A tryptophan on a surface loop is the most distinctive residue of this site on Msm_1603, a UPF0235 protein from Methanobrevibacter. The starting nanobody met that loop with CDR2 and CDR3, and also laid CDR3 against nearby strands.

Target sequence: MSNKYLNAISSLDNNVFIDIEVSPNSNKFQISGFNEWRNRFEIRIKQVPQKGKANKEIVKELSKIFNCDVSISKGEKSSQKTIVCYNVSIDCILEKLSEIL

Starting nanobody: QVQLVESGGGLVQPGGSLRLSCVASGFEGLGLILLQQGWFRQAPGKEREGLSLIMGIDSDDTSYSDSVKGRFTISRDNAKNTVYLQMNSLKPEDTAVYYCVARFRFRIFRPQYWGQGTQVTVSS

Computed backbone of the complex, before any changes:
Amino acid sequence: MSNKYLNAISSLDNNVFIDIEVSPNSNKFQISGFNEWRNRFEIRIKQVPQKGKANKEIVKELSKIFNCDVSISKGEKSSQKTIVCYNVSIDCILEKLSEIL
Amino acid sequence: QVQLVESGGGLVQPGGSLRLSCVASGFEGLGLILLQQGWFRQAPGKEREGLSLIMGIDSDDTSYSDSVKGRFTISRDNAKNTVYLQMNSLKPEDTAVYYCVARFRFRIFRPQYWGQGTQVTVSS
């Protein structure tokens, strides 16, 4: 378990909140790294930064990766967002992120 | 109110050294859990750049950017609520305003606080 990831992750009431930074116009959807200077997970997305398209891709792809429902809790119009993962343990999220990164 | 105050900046010639200090106050009794402290800088016309991080009070873990690794050292004195940046082998490229940051957890929030900055100028 990586302690640095906990600087971007919180839990409340069986939900996990993750701070991310989004880079649009990529060839693939990817959780590409952890930026320790900003305490955000770096997410590359395929969609353009138009209203709704980026957020829809993020929700769809992260729901598949974490096997849970996902929504944007903060920063819908910003590259710096907080997502919420519903009904999942923080340990499950940390394990998955450690496998990917 | 949480406050961070930097000091120790000034004018120094290339190859010289400076030690910056950042005194933190006003955070006790607020339910804030210290996650991380660090130093950033911003040179004229450039984006703010991270330099060094030190993890919470119970950890020695530190990180450095490639641009300062080997020349700068972060340390902390918990009794004085002070974080230091020892800067050696200074170069003109190190000229910038230097800021300290403290990052906390409060429930689901992760508030961070910045000092007002201290100027470092490296010039012949």

All structures and outcomes here were computed, and none was confirmed by experiment. Numbering runs sequentially along each chain and follows no antibody scheme. Each mutant was made from, and compared with, the parent sequence, meaning the best nanobody up to that point.

## Mutant 1

The combination p.Gln36Gly/p.Ile108Arg/p.Arg110Ser was predicted to be very damaging. In the parent sequence, Gln36 hydrogen-bonded to target Asn39, Ile108 lay against target Ser10, Leu12 and Phe17, and Arg110 formed a salt bridge with target Asp19. The mutant could not be placed reliably on the target, and no single edit could be blamed.

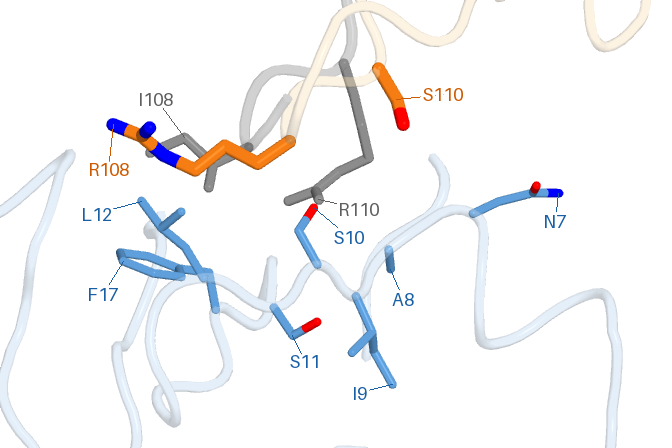
Edits p.Ile108Arg/p.Arg110Ser are overlaid on the parent pose, with old side chains gray, new ones orange and target residues, including Ser10, Leu12 and Phe17, blue. Throughout, dashed lines are the polar contacts of just the one model drawn; a bond that most other predictions lack is treated as absent in the text.

## Mutant 2

With p.Ile108Val, predicted affinity fell sharply. Valine keeps isoleucine's branched, nonpolar character but is a carbon smaller. It may have fitted target Leu12 and Phe17 less well in this background, although no dependable complex emerged to explain so large an effect.

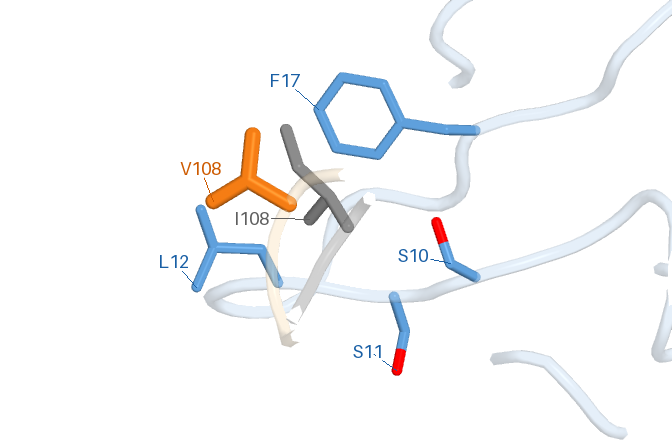
The p.Ile108Val edit appears beside target Ser10, Leu12 and Phe17.

## Mutant 3

In CDR2, p.Leu53Ala was expected to hurt badly. Leu53 had rested against target Glu36 and Trp37, and with alanine the binding arrangement became uncertain. A lone methyl group probably covered too little of the tryptophan's broad ring.

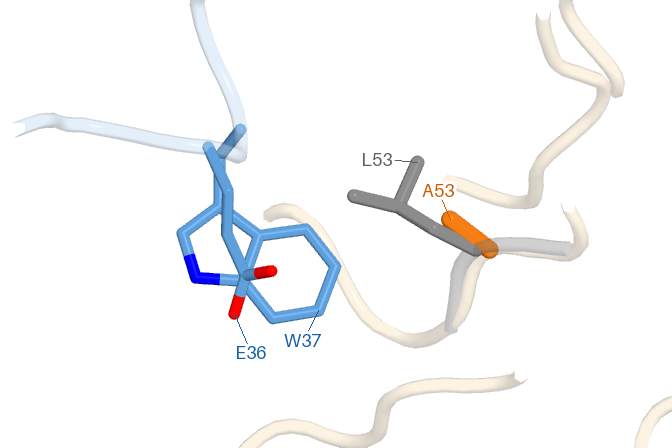
Superimposed on the parent pose, p.Leu53Ala is shown with target Glu36 and Trp37.

## Mutant 4

The edit p.Leu53His gave a large predicted loss. Histidine offered bulk beside target Glu36 and Trp37, yet yielded no trustworthy complex. Since it is flat and polar, this result and the alanine one suggested a need for both leucine's shape and its hydrophobicity.

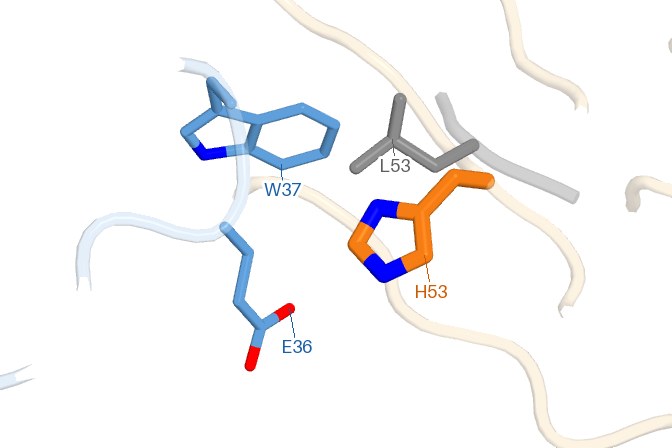
Target Glu36 and Trp37 are drawn next to p.Leu53His.

## Mutant 5

In CDR3, p.Ile108Thr was predicted to be damaging. Threonine still touched target Leu12 and Phe17 but lost Ser10, while binder Arg103 gained contact with target Asn39. A hydroxyl may suit this nonpolar patch poorly, though the contacts did not explain why threonine cost less than valine.

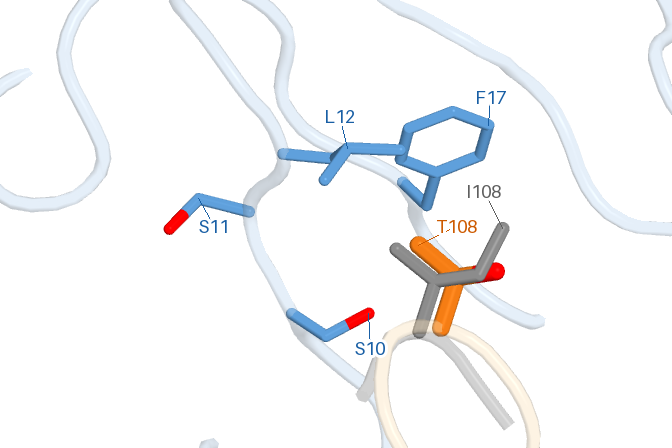
This view shows p.Ile108Thr with target Ser10, Leu12 and Phe17.

## Mutant 6

After p.Arg103Asp, predicted affinity dropped steeply. Arg103 had hydrogen-bonded to the backbone of target Trp37. Aspartate is shorter, oppositely charged and unable to donate such a bond, which may be why the mutant found no convincing position.

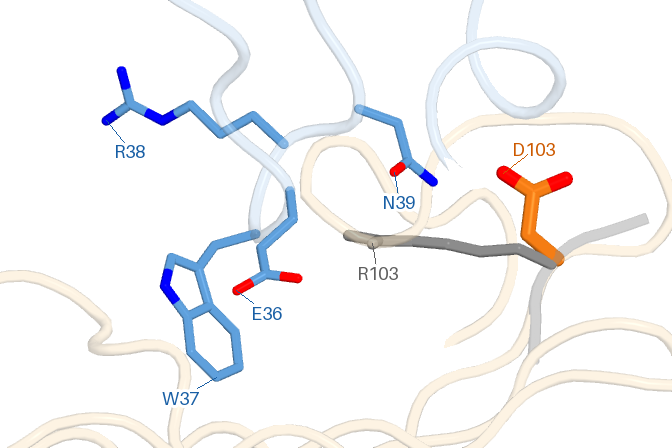
Laid onto the parent pose, p.Arg103Asp is seen by the target stretch from Glu36 to Asn39.

## Mutant 7

Together, p.Leu35Thr/p.Gln36Leu/p.Arg110Asn produced a heavy predicted loss. Leu35 had only grazed target Asn7, whereas Gln36 bonded to target Asn39 and Arg110 engaged target Ala8, Ile9, Ser10 and Asp19. Removing an amide and a positive charge plausibly mattered, but the new complex was too uncertain to read.

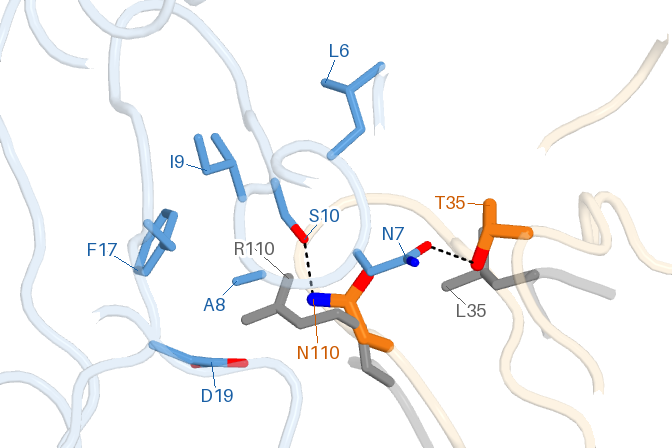
Edits p.Leu35Thr/p.Arg110Asn are pictured near target Asn7, Ser10 and Asp19.

## Mutant 8

The set p.Leu35Arg/p.Gln36Asn/p.Arg103Pro was expected to hurt severely. No reliable arrangement remained. Asparagine may have fallen short of target Asn39, and proline cannot reproduce arginine's bond to the target Trp37 backbone, but neither effect was separable from placing a charge near target Asn7.

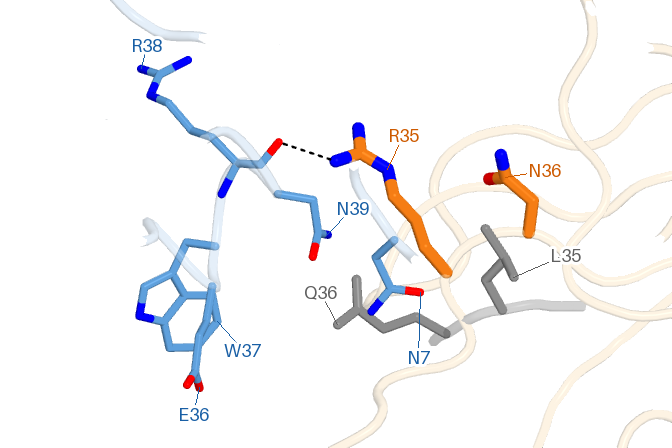
Target Asn7, Trp37 and Asn39 accompany p.Leu35Arg/p.Gln36Asn.

## Mutant 9

On its own, p.Arg110Gly was predicted to be highly damaging. Arg110 had lain along target Ala8 and Ile9, hydrogen-bonded to Ser10 and paired with Asp19. Glycine has no side chain for these jobs and may also have loosened CDR3, leaving the nanobody's placement unresolved.

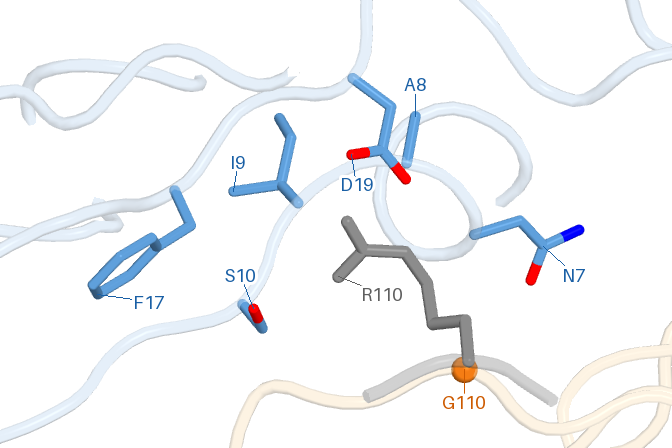
The p.Arg110Gly edit is shown among target Ala8, Ile9, Ser10 and Asp19.

## Mutant 10

With p.Arg103Tyr/p.Arg107His/p.Ile108Asn, predicted affinity fell a long way. Arg107 had merely brushed target Ser10, so the likelier costs were losing arginine's bond to the target Trp37 backbone and setting an amide against target Leu12 and Phe17. The modelled complex was too doubtful to confirm either.

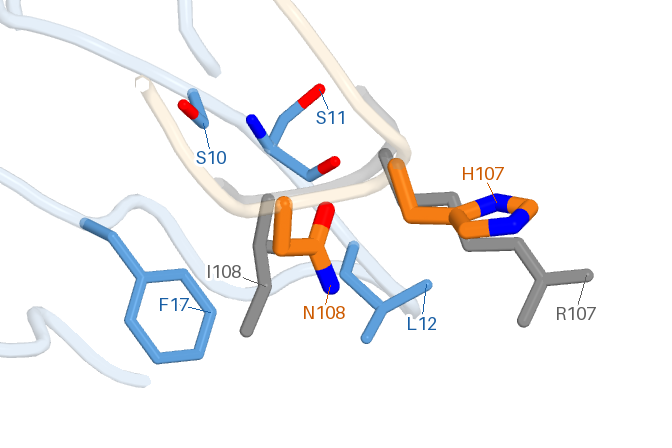
An overlay on the parent pose shows p.Arg107His/p.Ile108Asn with target Ser10, Leu12 and Phe17.

## Mutant 11

The combination p.Leu35Tyr/p.Met55Asn/p.Ile108Val brought a large predicted gain and became the parent sequence. Leu35 and Met55 had scarcely reached target Asn7. Now Tyr35 leaned against it and Asn55 hydrogen-bonded to it, giving the target's amide both a broad surface and a polar partner. Val108 kept isoleucine's contacts with target Ser10, Leu12 and Phe17. Binder Arg110 gained a bond to the backbone of target Leu6, while giving up its contact with Ala8 and its salt bridge with Asp19.

Because p.Ile108Val alone had been a large predicted loss, the benefit probably came from one or both edits near target Asn7, which may also have changed how well valine fitted.

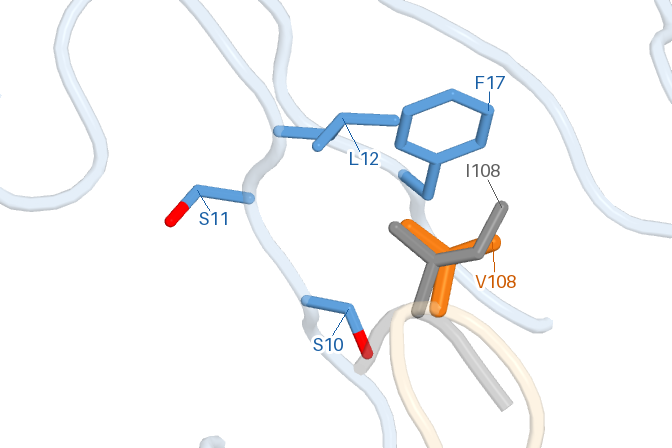
The p.Ile108Val edit is drawn with target Ser10, Ser11, Leu12 and Phe17.

## Mutant 12

On the new parent sequence, p.Gln36His/p.Arg103Ile/p.Arg105Leu was expected to hurt greatly. Arg105 had no consistent partner at this stage, whereas Gln36 bonded to target Asn39 and Arg103 to the target Trp37 backbone. Disturbing those bonds could explain why no credible complex formed in the prediction.

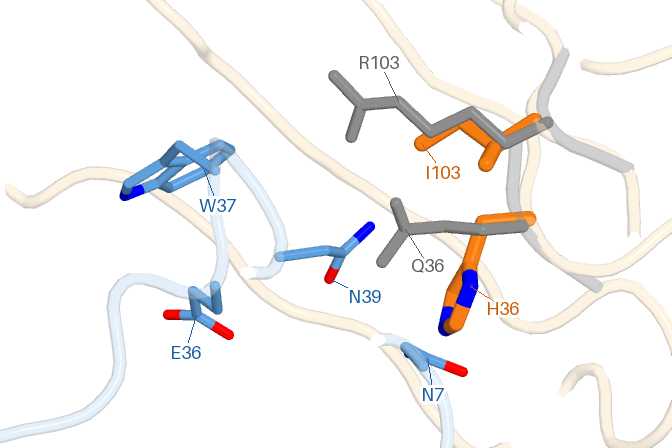
Mapped onto the parent pose, p.Gln36His/p.Arg103Ile appears near target Trp37 and Asn39.

## Mutant 13

For p.Tyr35Leu/p.Arg103Thr/p.Val108Arg, the predicted loss was large. The edits withdrew the ring from target Asn7, shortened the side chain reaching target Trp37 and put a long, charged group by target Leu12 and Phe17. Any of these could have left the binding geometry undefined.

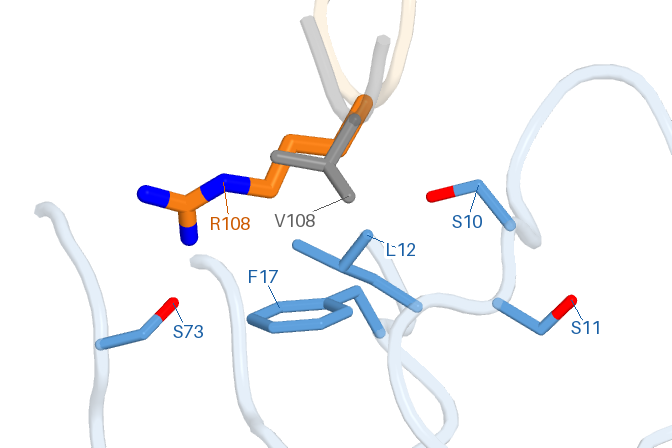
Target Ser10, Leu12, Phe17 and Ser73 are displayed around p.Val108Arg.

## Mutant 14

The edits p.Tyr35Asn/p.Gln36Asn/p.Leu53Val were predicted to be strongly damaging. Each shrank a contacting side chain, facing target Asn7, Asn39 and the Glu36–Trp37 pair respectively. Lost reach was a reasonable explanation, though the mutant's own contacts could not be established.

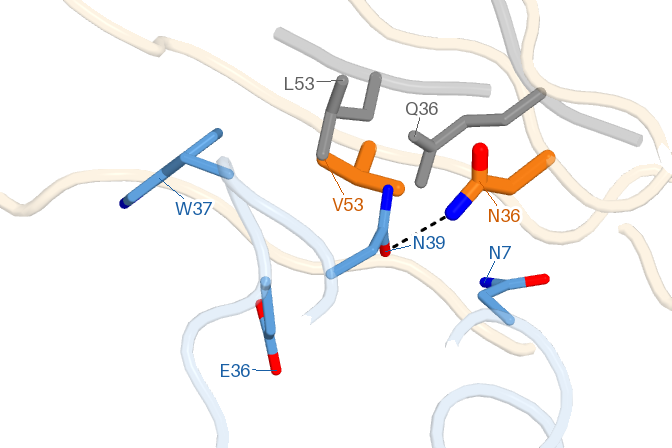
This close-up shows p.Gln36Asn/p.Leu53Val with target Glu36, Trp37 and Asn39.

## Mutant 15

With p.Phe109Asp, predicted affinity rose, and the edit joined the parent sequence. Phe109 had made no lasting contact, whereas Asp109 formed a salt bridge with target Lys74, a charge that phenylalanine could not complement.

Neighbouring contacts shifted too. Binder Arg105 and Arg110 gained hydrogen bonds to the backbone of target Ile9 and Ala8 respectively, and Val108 traded its packing against target Ser10 for a bond from its own backbone. Arg110 lost its bond to target Leu6 and its packing against Asn7. The gain may therefore have reflected both the charge pair and a reseated CDR3.

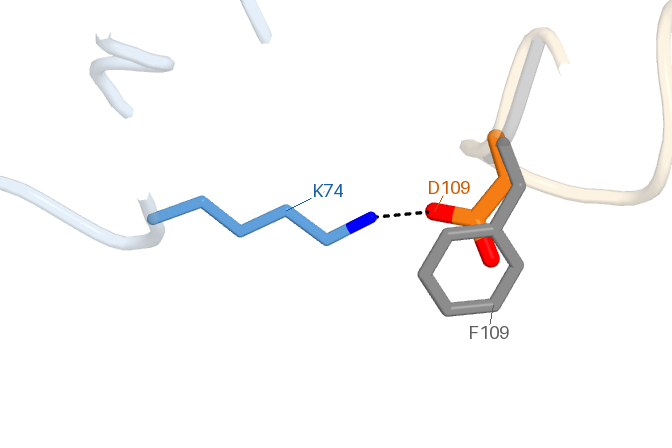
The p.Phe109Asp edit is shown with target Lys74.

## Mutant 16

At the same position, p.Asp109Pro gave a large predicted loss. Proline found no stable partner, and the salt bridge to target Lys74 vanished. Binder Arg105 lost its bond to target Ile9, and Val108 its bond to target Ser10 and contact with Leu12. New contacts from Arg110 to target Asn7 and the Ile9 backbone did not compensate. Besides removing the charge, proline probably distorted the loop.

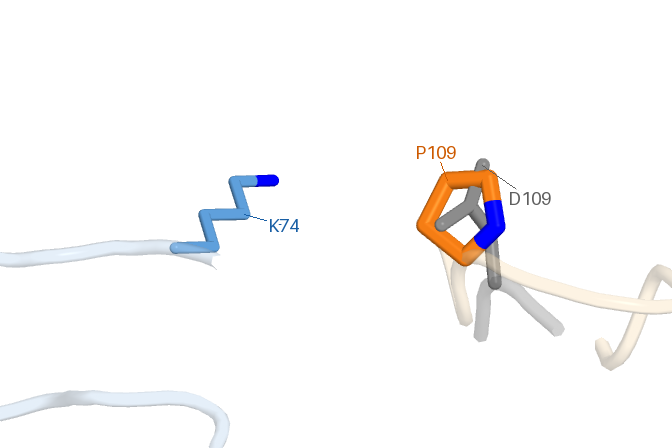
Target Lys74 appears alongside p.Asp109Pro.

## Mutant 17

The set p.Asn55Gln/p.Arg105Gln/p.Arg107Leu was expected to hurt considerably. Asn55 had bonded to target Asn7, Arg105 by now bonded to the backbone of target Leu6 and Ile9, and Arg107 only skimmed target Ser10. With no dependable placement for the mutant, disruption of those bonds remained an inference.

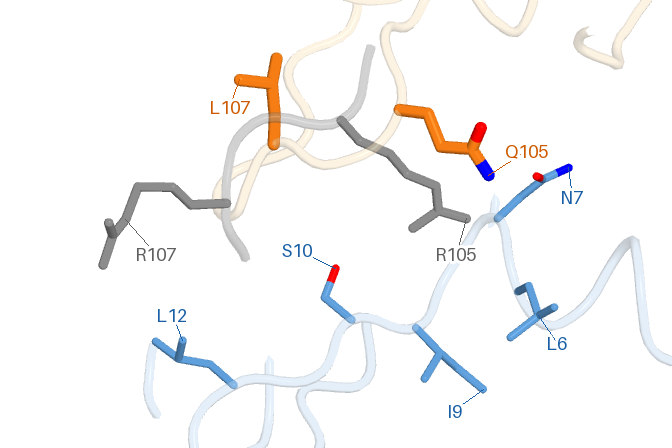
Edits p.Arg105Gln/p.Arg107Leu are superimposed on the parent pose near target Leu6, Ile9 and Ser10.

## Mutant 18

Under p.Leu53Lys/p.Arg103Asp/p.Arg105Pro, predicted affinity plunged. A charge replaced the leucine beside target Trp37, and the arginines bonding to the target backbone at Trp37, Leu6 and Ile9 were gone. No clear binding mode survived. The p.Arg103Asp edit had been very costly alone in the starting sequence, but its share here was unknown.

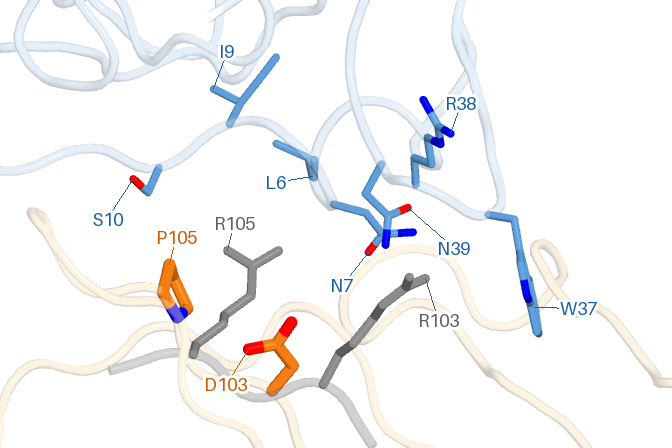
The view covers p.Arg103Asp/p.Arg105Pro and target Leu6, Ile9 and Trp37.

## Mutant 19

By itself, p.Arg105Gln was predicted to be very damaging. Glutamine can donate hydrogen bonds, but it probably lacked the reach or charge to hold the backbone of target Leu6 and Ile9 as arginine had, and the complex became uncertain. This edit alone could thus have accounted for the loss in mutant 17.

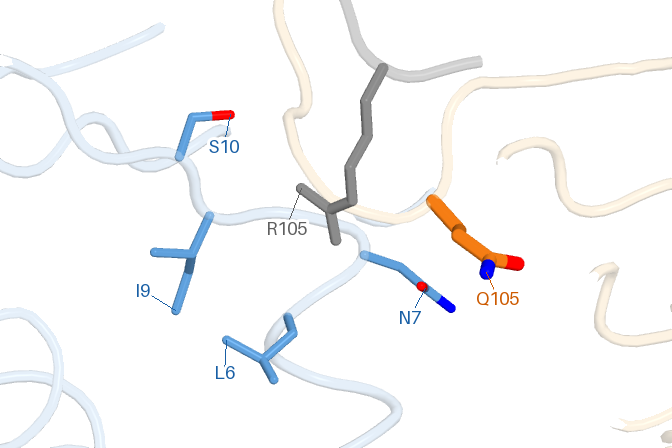
Set onto the parent pose, p.Arg105Gln is drawn with target Leu6, Asn7, Ile9 and Ser10.

## The final design

Mutant 15 was the best overall, carrying p.Leu35Tyr/p.Met55Asn/p.Ile108Val/p.Phe109Asp for a large predicted gain over the start.

Final sequence: QVQLVESGGGLVQPGGSLRLSCVASGFEGLGLILYQQGWFRQAPGKEREGLSLINGIDSDDTSYSDSVKGRFTISRDNAKNTVYLQMNSLKPEDTAVYYCVARFRFRVDRPQYWGQGTQVTVSS

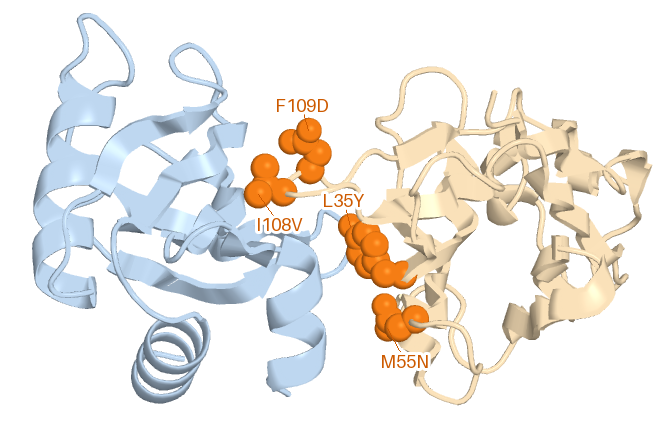
The whole final complex is shown with the target pale blue, the binder pale orange and side chains that differ from the start as orange spheres.

## What this target wants

Around target Trp37, the predictions favored a full-sized aliphatic side chain at binder position 53 and a long hydrogen-bond donor at 103, supplied by leucine and arginine. Binder Gln36 bonded to target Asn39, though it was never edited alone. Framework Ser63 and Ser65 met target Glu36 and Trp37 and went untested. At target Asn7, the favored arrangement was an aromatic ring at binder position 35 with a short amide at 55, supported only by combined edits.

Along CDR3, the predictions favored Arg105 for bonding to the target backbone, an acid at 109 opposite target Lys74, and Arg110, which in the final model contacted target Asn7 through Ser10 and paired with Asp19. Binder position 108 suited a branched, nonpolar residue against target Leu12 and Phe17, with valine tolerated only alongside Tyr35 and Asn55.

The predictions argued against a small or polar residue at binder position 53, polar or charged side chains at 108, proline at 109, and giving up the arginines at 103, 105 and 110.